Q: The target is a type II toxin-antitoxin system RelE/ParE family toxin from the Bacteroidota/Chlorobiota group.

Target sequence: MLKVYLSPLAEKKLSLLLEFIEQQWAKKERDEFLQKVLNAFKRVATHPESCPKSDTFPNLFKCVVSKQTSFFYRFNSEELEIITVFDNRQDPHKIDSDIKKYFSQ

Starting nanobody, numbered sequentially: QVQLQESGGGLVQAGGSLRLSCTTSGLVFVFYRESWFRQAPGEEREFVGAIKRRDGSTDYADSVKGRFTISRDNAKNTFYLQMNSLKTEDTAVYYCAAAVLPARSPSEGYDYWGQGTQVTVSS

Structure prediction before any mutation:
Amino acid sequence: MLKVYLSPLAEKKLSLLLEFIEQQWAKKERDEFLQKVLNAFKRVATHPESCPKSDTFPNLFKCVVSKQTSFFYRFNSEELEIITVFDNRQDPHKIDSDIKKYFSQ
Amino acid sequence: QVQLQESGGGLVQAGGSLRLSCTTSGLVFVFYRESWFRQAPGEEREFVGAIKRRDGSTDYADSVKGRFTISRDNAKNTFYLQMNSLKTEDTAVYYCAAAVLPARSPSEGYDYWGQGTQVTVSS
């Protein structure tokens, strides 16, 4: 089972999602969402090739957490990095732009 | 489920030392920040110190700075509070906590908490 790390981009995006959920509903819904996301991270850490590769970013994999939430990741023999977390209804061009910017730094 | 478990509490004389351990279950995940808090009877929970996962940087409450040190053993999924030069005012229940994400301050944003371990410092 691989160790999971969040990129700085993923930390920022997940923090924004959690803040949004807590403001729209409550801490309980925020905590339930976080647990769902962490469970998905555990699944890919156990089976890193279980999600399809990205069409746009061939070195990344895309995992769907729910109807509303997905993430991109990459891995090696020891570690798995979460690149970003996003709402599935967001503009795909913005999601791609954020990823491109992350890797050009 | 992620769980934190403290150990190593007990009775110690003033001027003595004690090391607390916090073992995490939930082996796949790496926290952003890990912390120790304490609570004396009739008082509010007080921040003691924190360590960041990525660079190992630490932050401590003024009341413990220079006496307490936080460290981590990544292979064991365990972090520690080394308490030296203990004083009677250090008597409290000590809690470990972990945060998945950054927060505005090192005393806020903890997602997981341990059950607590008693430390009693006698004169």

A: The structures here are computer models, so every effect on binding is a prediction, not a measurement.

Q: The first candidate swaps the binder's lysine 52 to arginine, in CDR2, where the lysine makes no steady target contact. What happens?

A: The swap is predicted to weaken binding. No reliable pose emerges, so contacts cannot explain why, and the starting sequence remains the working design.

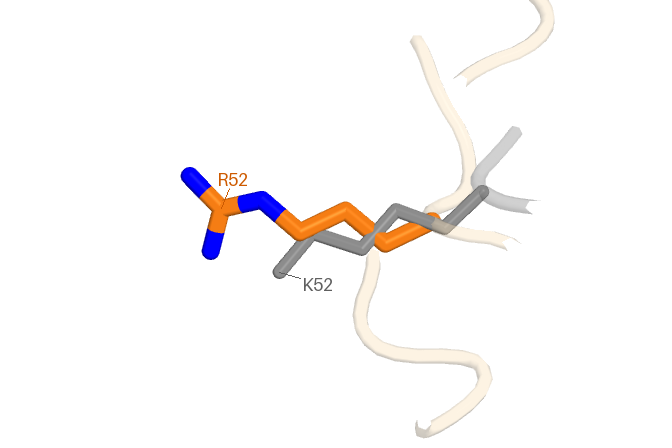
Lysine 52 to arginine, with no target residue close enough to draw; close-ups show old side chains gray, new ones orange and target residues blue. Throughout, dashed lines are the polar contacts of just the one model drawn; some don't hold up in repeat predictions, and the text doesn't count them.

Q: In CDR1, Val28 rests against the target's Met1. What about valine 28 to threonine?

A: Predicted binding weakens, and the pose is uncertain. Threonine trades a methyl for a hydroxyl, which may suit the greasy methionine less well.

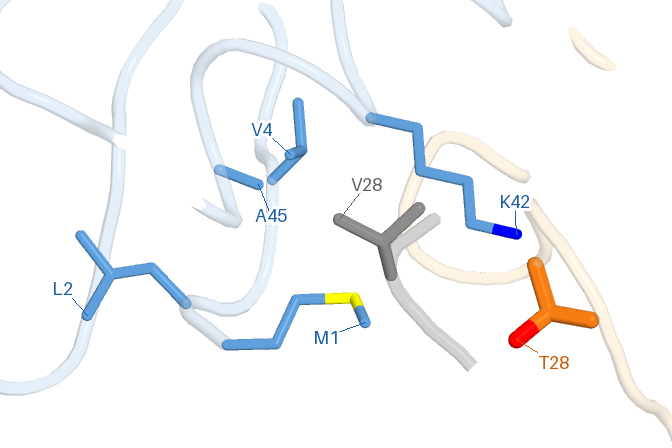
Valine 28 to threonine, overlaid on the earlier pose, near target Met1, Leu2 and Val4.

Q: The binder's Phe29 packs against target Val4, Leu38 and Phe41. How does phenylalanine 29 to serine fare?

A: It is predicted to strengthen binding greatly, and this becomes the working design. The pose shifts: Ser29 hydrogen-bonds to the backbone of target Val4, and binder Leu27 takes over the packing on Val4 and Phe41, although binder Val100 leaves Leu38. Removing the ring probably makes room for Leu27 while the hydroxyl secures the target's strand.

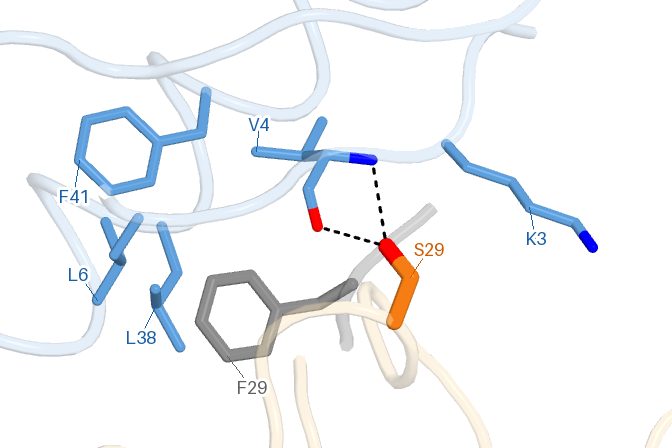
Phenylalanine 29 to serine, with target Lys3, Val4, Leu38 and Phe41.

Q: Next come leucine 27 to isoleucine and, in CDR3, leucine 101 to asparagine. Leu27 touches target Val4 and Phe41; Leu101 touches Glu11, Leu14 and Ser15.

A: The pair is predicted to weaken binding sharply, with no trustworthy pose. Altered branching at 27 or a polar amide beside target Leu14 could be responsible.

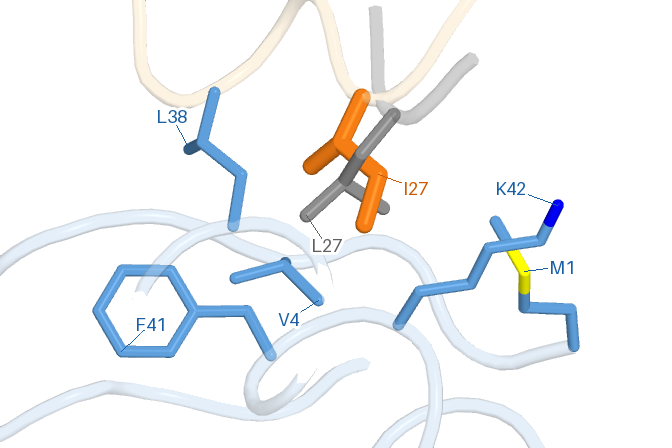
Leucine 27 to isoleucine, with target Val4, Leu38 and Phe41.

Q: Suppose leucine 27 to isoleucine comes with serine 29 to phenylalanine, changing the residues that pack on target Val4 and Phe41 and bond to Val4's backbone?

A: Binding is predicted to weaken greatly. The pose moves, Phe29 reclaims target Val4, Leu38 and Phe41, and Ile27 finds no steady partner. This fits the idea that positions 27 and 29 compete for one hydrophobic patch.

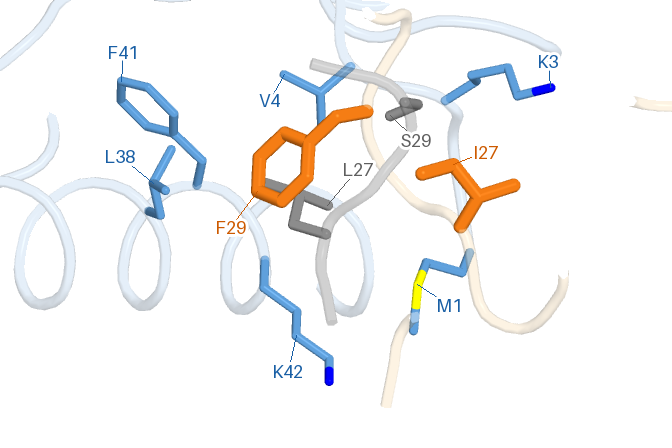
Serine 29 to phenylalanine and leucine 27 to isoleucine, with target Val4, Leu38 and Phe41.

Q: Binder Arg54 currently has no steady contact, while Tyr112 lies against target Leu34 and Leu38. What of arginine 54 to tyrosine with tyrosine 112 to leucine?

A: Together they are predicted to weaken binding severely. The pose is unreliable, and the two effects cannot be separated.

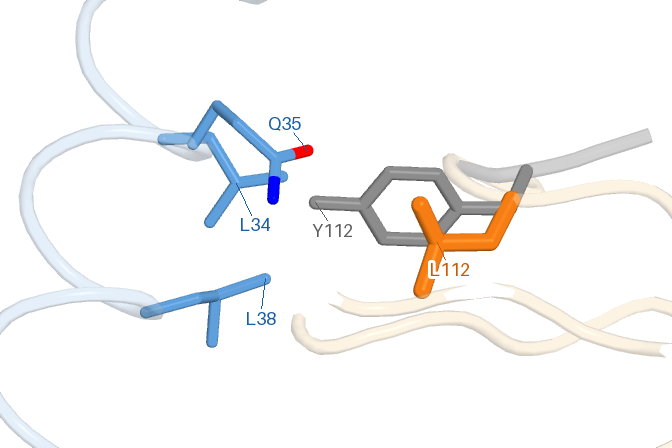
Tyrosine 112 to leucine, with target Leu34, Gln35 and Leu38.

Q: And tyrosine 112 to aspartate alone, beside those same two leucines?

A: That is also predicted to weaken binding greatly, without a dependable pose. A short, charged side chain is probably a poor substitute for a ring covering hydrophobic helix surface.

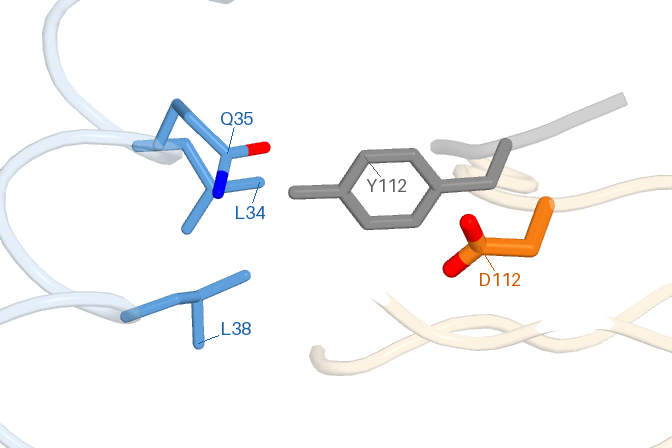
Tyrosine 112 to aspartate, with target Leu34, Gln35 and Leu38.

Q: What about leucine 27 to glycine, at the contact with target Val4 and Phe41, plus arginine 54 to lysine, where there is no steady contact?

A: Predicted binding weakens substantially. Gly27 only grazes target Lys42, and Lys54 stays unengaged. Binder Val28 picks up Phe41 and Lys42, but Ser29 loses its hydrogen bond. The missing leucine is the likelier cause, though it is not isolated.

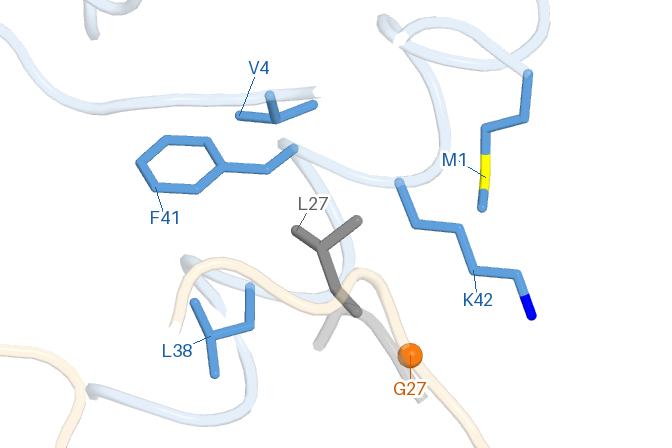
Leucine 27 to glycine, with target Val4, Phe41 and Lys42.

Q: Another candidate combines lysine 52 to arginine with leucine 101 to threonine. Lys52 lacks a steady partner; Leu101 meets target Glu11, Leu14 and Ser15.

A: This is predicted to strengthen binding, and both swaps enter the working design. Thr101 keeps Leu14 and Ser15, while Arg52 makes no steady contact. Binder Leu27 gains target Leu38, Tyr32 gains Glu11, and Arg54 gains Pro8. The smaller threonine may let the loops settle better, but neither swap is tested alone in this background.

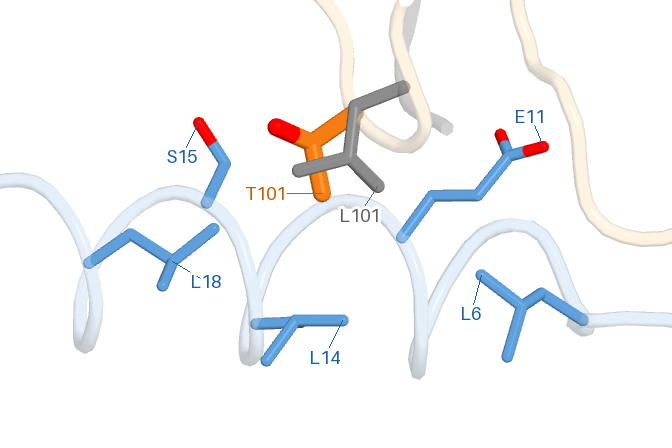
Leucine 101 to threonine, with target Glu11, Leu14 and Ser15.

Q: Val100 touches target Leu34, and Thr101 touches Leu14 and Ser15. How do valine 100 to tyrosine and threonine 101 to valine do?

A: They are predicted to weaken binding considerably. Tyr100 adds target Leu38 and Val101 adds Leu18, but binder Tyr112 loses Leu38, Pro102 loses Glu11, and Asp111 sits near the like-charged target Asp31. The added bulk may displace the rest of CDR3.

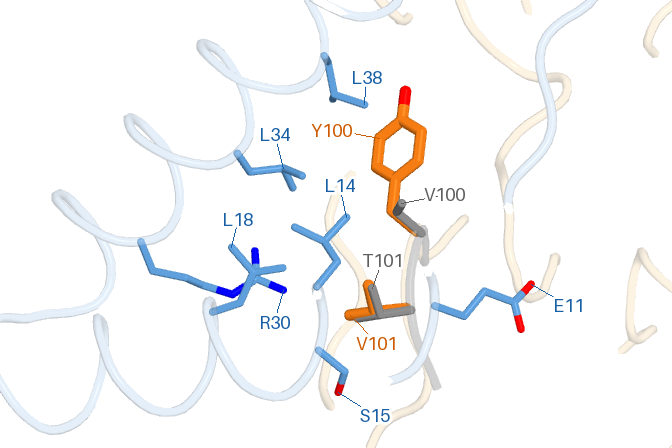
Threonine 101 to valine and valine 100 to tyrosine, with target Leu14, Leu18, Leu34 and Leu38.

Q: Binder Val30 lies on target Val4 and Leu6. What does valine 30 to leucine do?

A: It is predicted to weaken binding markedly. Leu30 also reaches target Tyr5 and Phe41, but binder Leu27 loses Val4 and Phe41. The longer side chain apparently crowds out its neighbor.

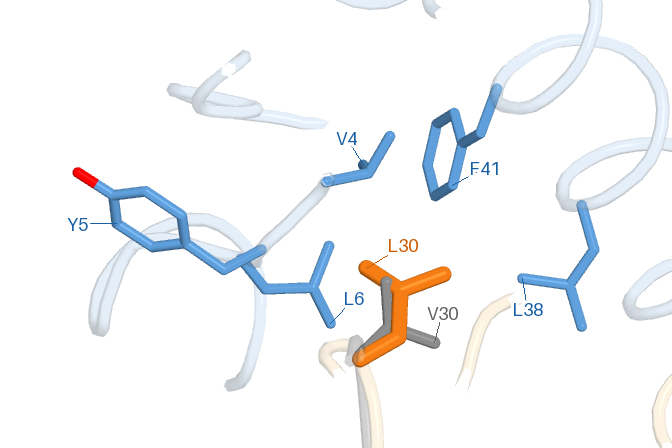
Valine 30 to leucine, with target Val4, Tyr5, Leu6 and Phe41.

Q: Consider threonine 101 to isoleucine with aspartate 111 to asparagine. Thr101 contacts target Leu14 and Ser15; Asp111 forms a salt bridge with Arg30 and touches Leu34.

A: The prediction is for much weaker binding. Ile101 adds target Leu18, and Asn111 trades the salt bridge for a hydrogen bond to Asp31. Binder Tyr32 and Arg54 lose packing, and Pro102 loses its backbone hydrogen bond to target Ser15. Lost charge, extra bulk or both may matter.

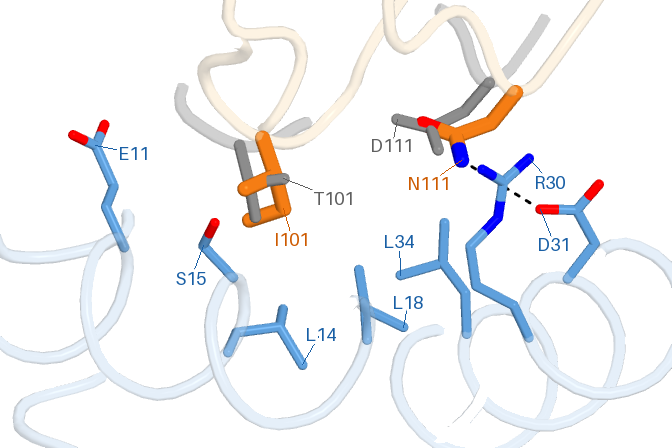
Threonine 101 to isoleucine and aspartate 111 to asparagine, with target Leu18, Arg30 and Asp31.

Q: Binder Tyr32 leans on target Glu11. What about tyrosine 32 to asparagine?

A: Predicted binding is essentially unchanged, and the working design keeps tyrosine. Asn32 hydrogen-bonds to Glu11, perhaps offsetting the lost ring and the loss of binder Pro102's bond to target Ser15.

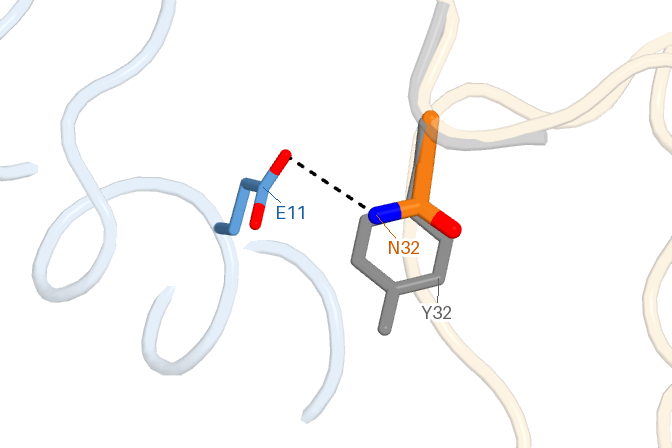
Tyrosine 32 to asparagine, with target Glu11.

Q: Val100 and Asp111 both touch target Leu34, and Asp111 pairs with Arg30. What follows from valine 100 to methionine with aspartate 111 to glutamine?

A: These are predicted to weaken binding greatly. Gln111 keeps Leu34 but forms no salt bridge. Met100 reaches target Leu38, which binder Leu27 and Tyr112 both lose. Crowding and lost charge are again plausible causes.

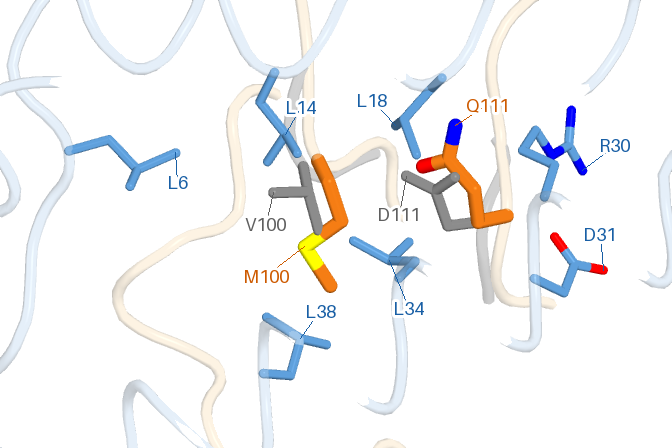
Valine 100 to methionine and aspartate 111 to glutamine, with target Arg30, Leu34 and Leu38.

Q: Tyr112 now packs on target Leu38. How does tyrosine 112 to alanine compare?

A: Binding is predicted to weaken steeply. Ala112 makes no steady contact, and binder Asp111 ends up near target Asp31. The ring probably covers Leu38 and helps position the adjacent aspartate.

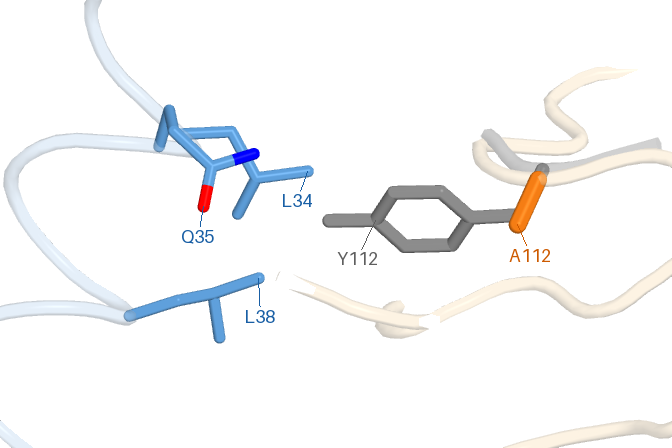
Tyrosine 112 to alanine, with target Leu34, Gln35 and Leu38.

Q: What about arginine 54 to tyrosine with tyrosine 112 to lysine? Arg54 touches target Pro8 and forms a salt bridge with Glu11, while Tyr112 covers Leu38.

A: This candidate is predicted to weaken binding greatly. The pose shifts, Tyr54 meets target Lys12, and Lys112 has no steady partner. Binder Arg53 takes over the Glu11 bridge, but Ser29 loses its hold on the target's strand. Either swap could have unseated the binder.

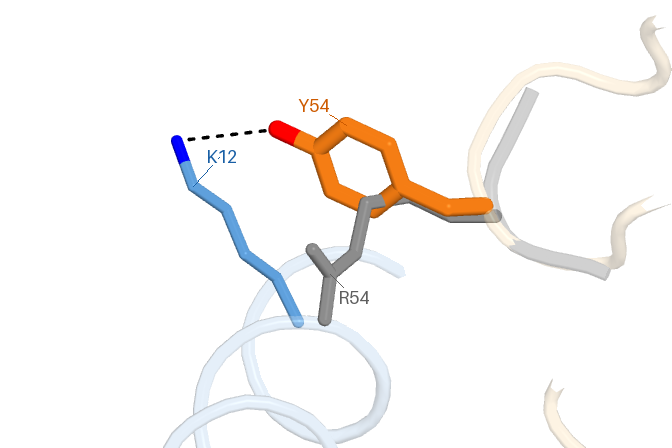
Arginine 54 to tyrosine, with the old binder overlaid on the new pose, near target Lys12.

Q: Leu27 nestles among target Val4, Leu38 and Phe41. What happens with leucine 27 to tyrosine?

A: Much weaker binding is predicted. Tyr27 keeps only Val4, binder Ser29 loses target Lys3, and Pro102 loses its bond to target Ser15. The rigid ring seems to fit this patch poorly.

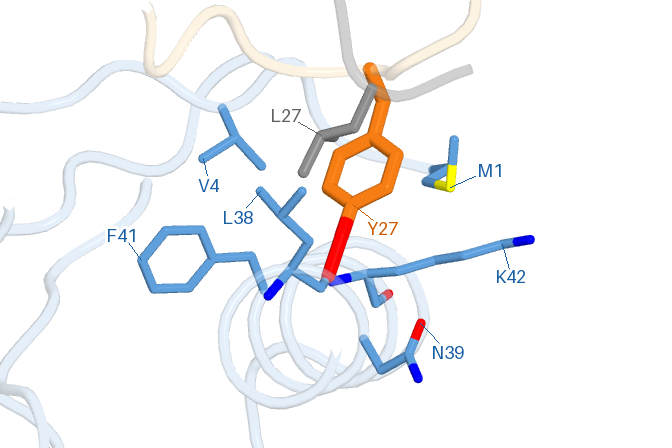
Leucine 27 to tyrosine, with target Val4, Leu38 and Phe41.

Q: Which design comes out best overall?

A: The one carrying phenylalanine 29 to serine, lysine 52 to arginine and leucine 101 to threonine. It is predicted to bind far more strongly than the start, with a confidently modeled interface.

Its sequence: QVQLQESGGGLVQAGGSLRLSCTTSGLVSVFYRESWFRQAPGEEREFVGAIRRRDGSTDYADSVKGRFTISRDNAKNTFYLQMNSLKTEDTAVYYCAAAVTPARSPSEGYDYWGQGTQVTVSS

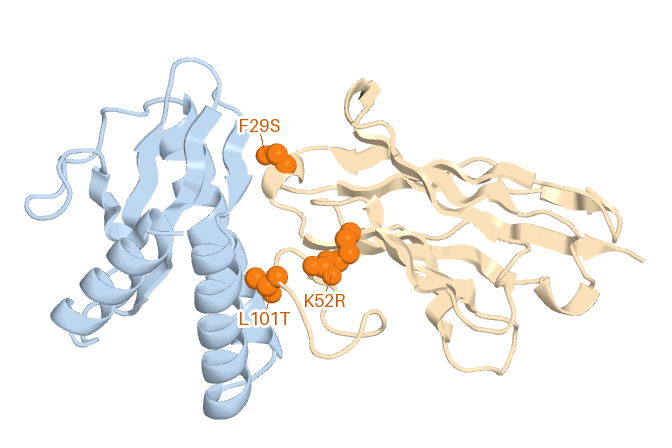
The final complex, target pale blue and binder pale orange, with side chains that differ from the start as orange spheres.

Q: What does this target want from a binder?

A: In CDR1, the predictions favor leucine at 27 on the target's Val4, Leu38 and Phe41 patch, serine at 29 bonding to Val4's backbone, and a compact valine at 30. Position 32 accepts tyrosine or asparagine beside target Glu11.

In CDR3, they favor tyrosine at 112 over target Leu38. With less certainty, because those swaps come in pairs, they also favor valine at 100 on Leu34, threonine at 101 on Leu14 and Ser15, aspartate at 111 facing Arg30, and CDR2's Arg54 facing Glu11.

They argue against rings at 27 or 29, replacing Tyr112, and probably neutralizing Asp111. Be wary of extra bulk at 30, 100 or 101, where new contacts repeatedly come with the loss of neighboring ones.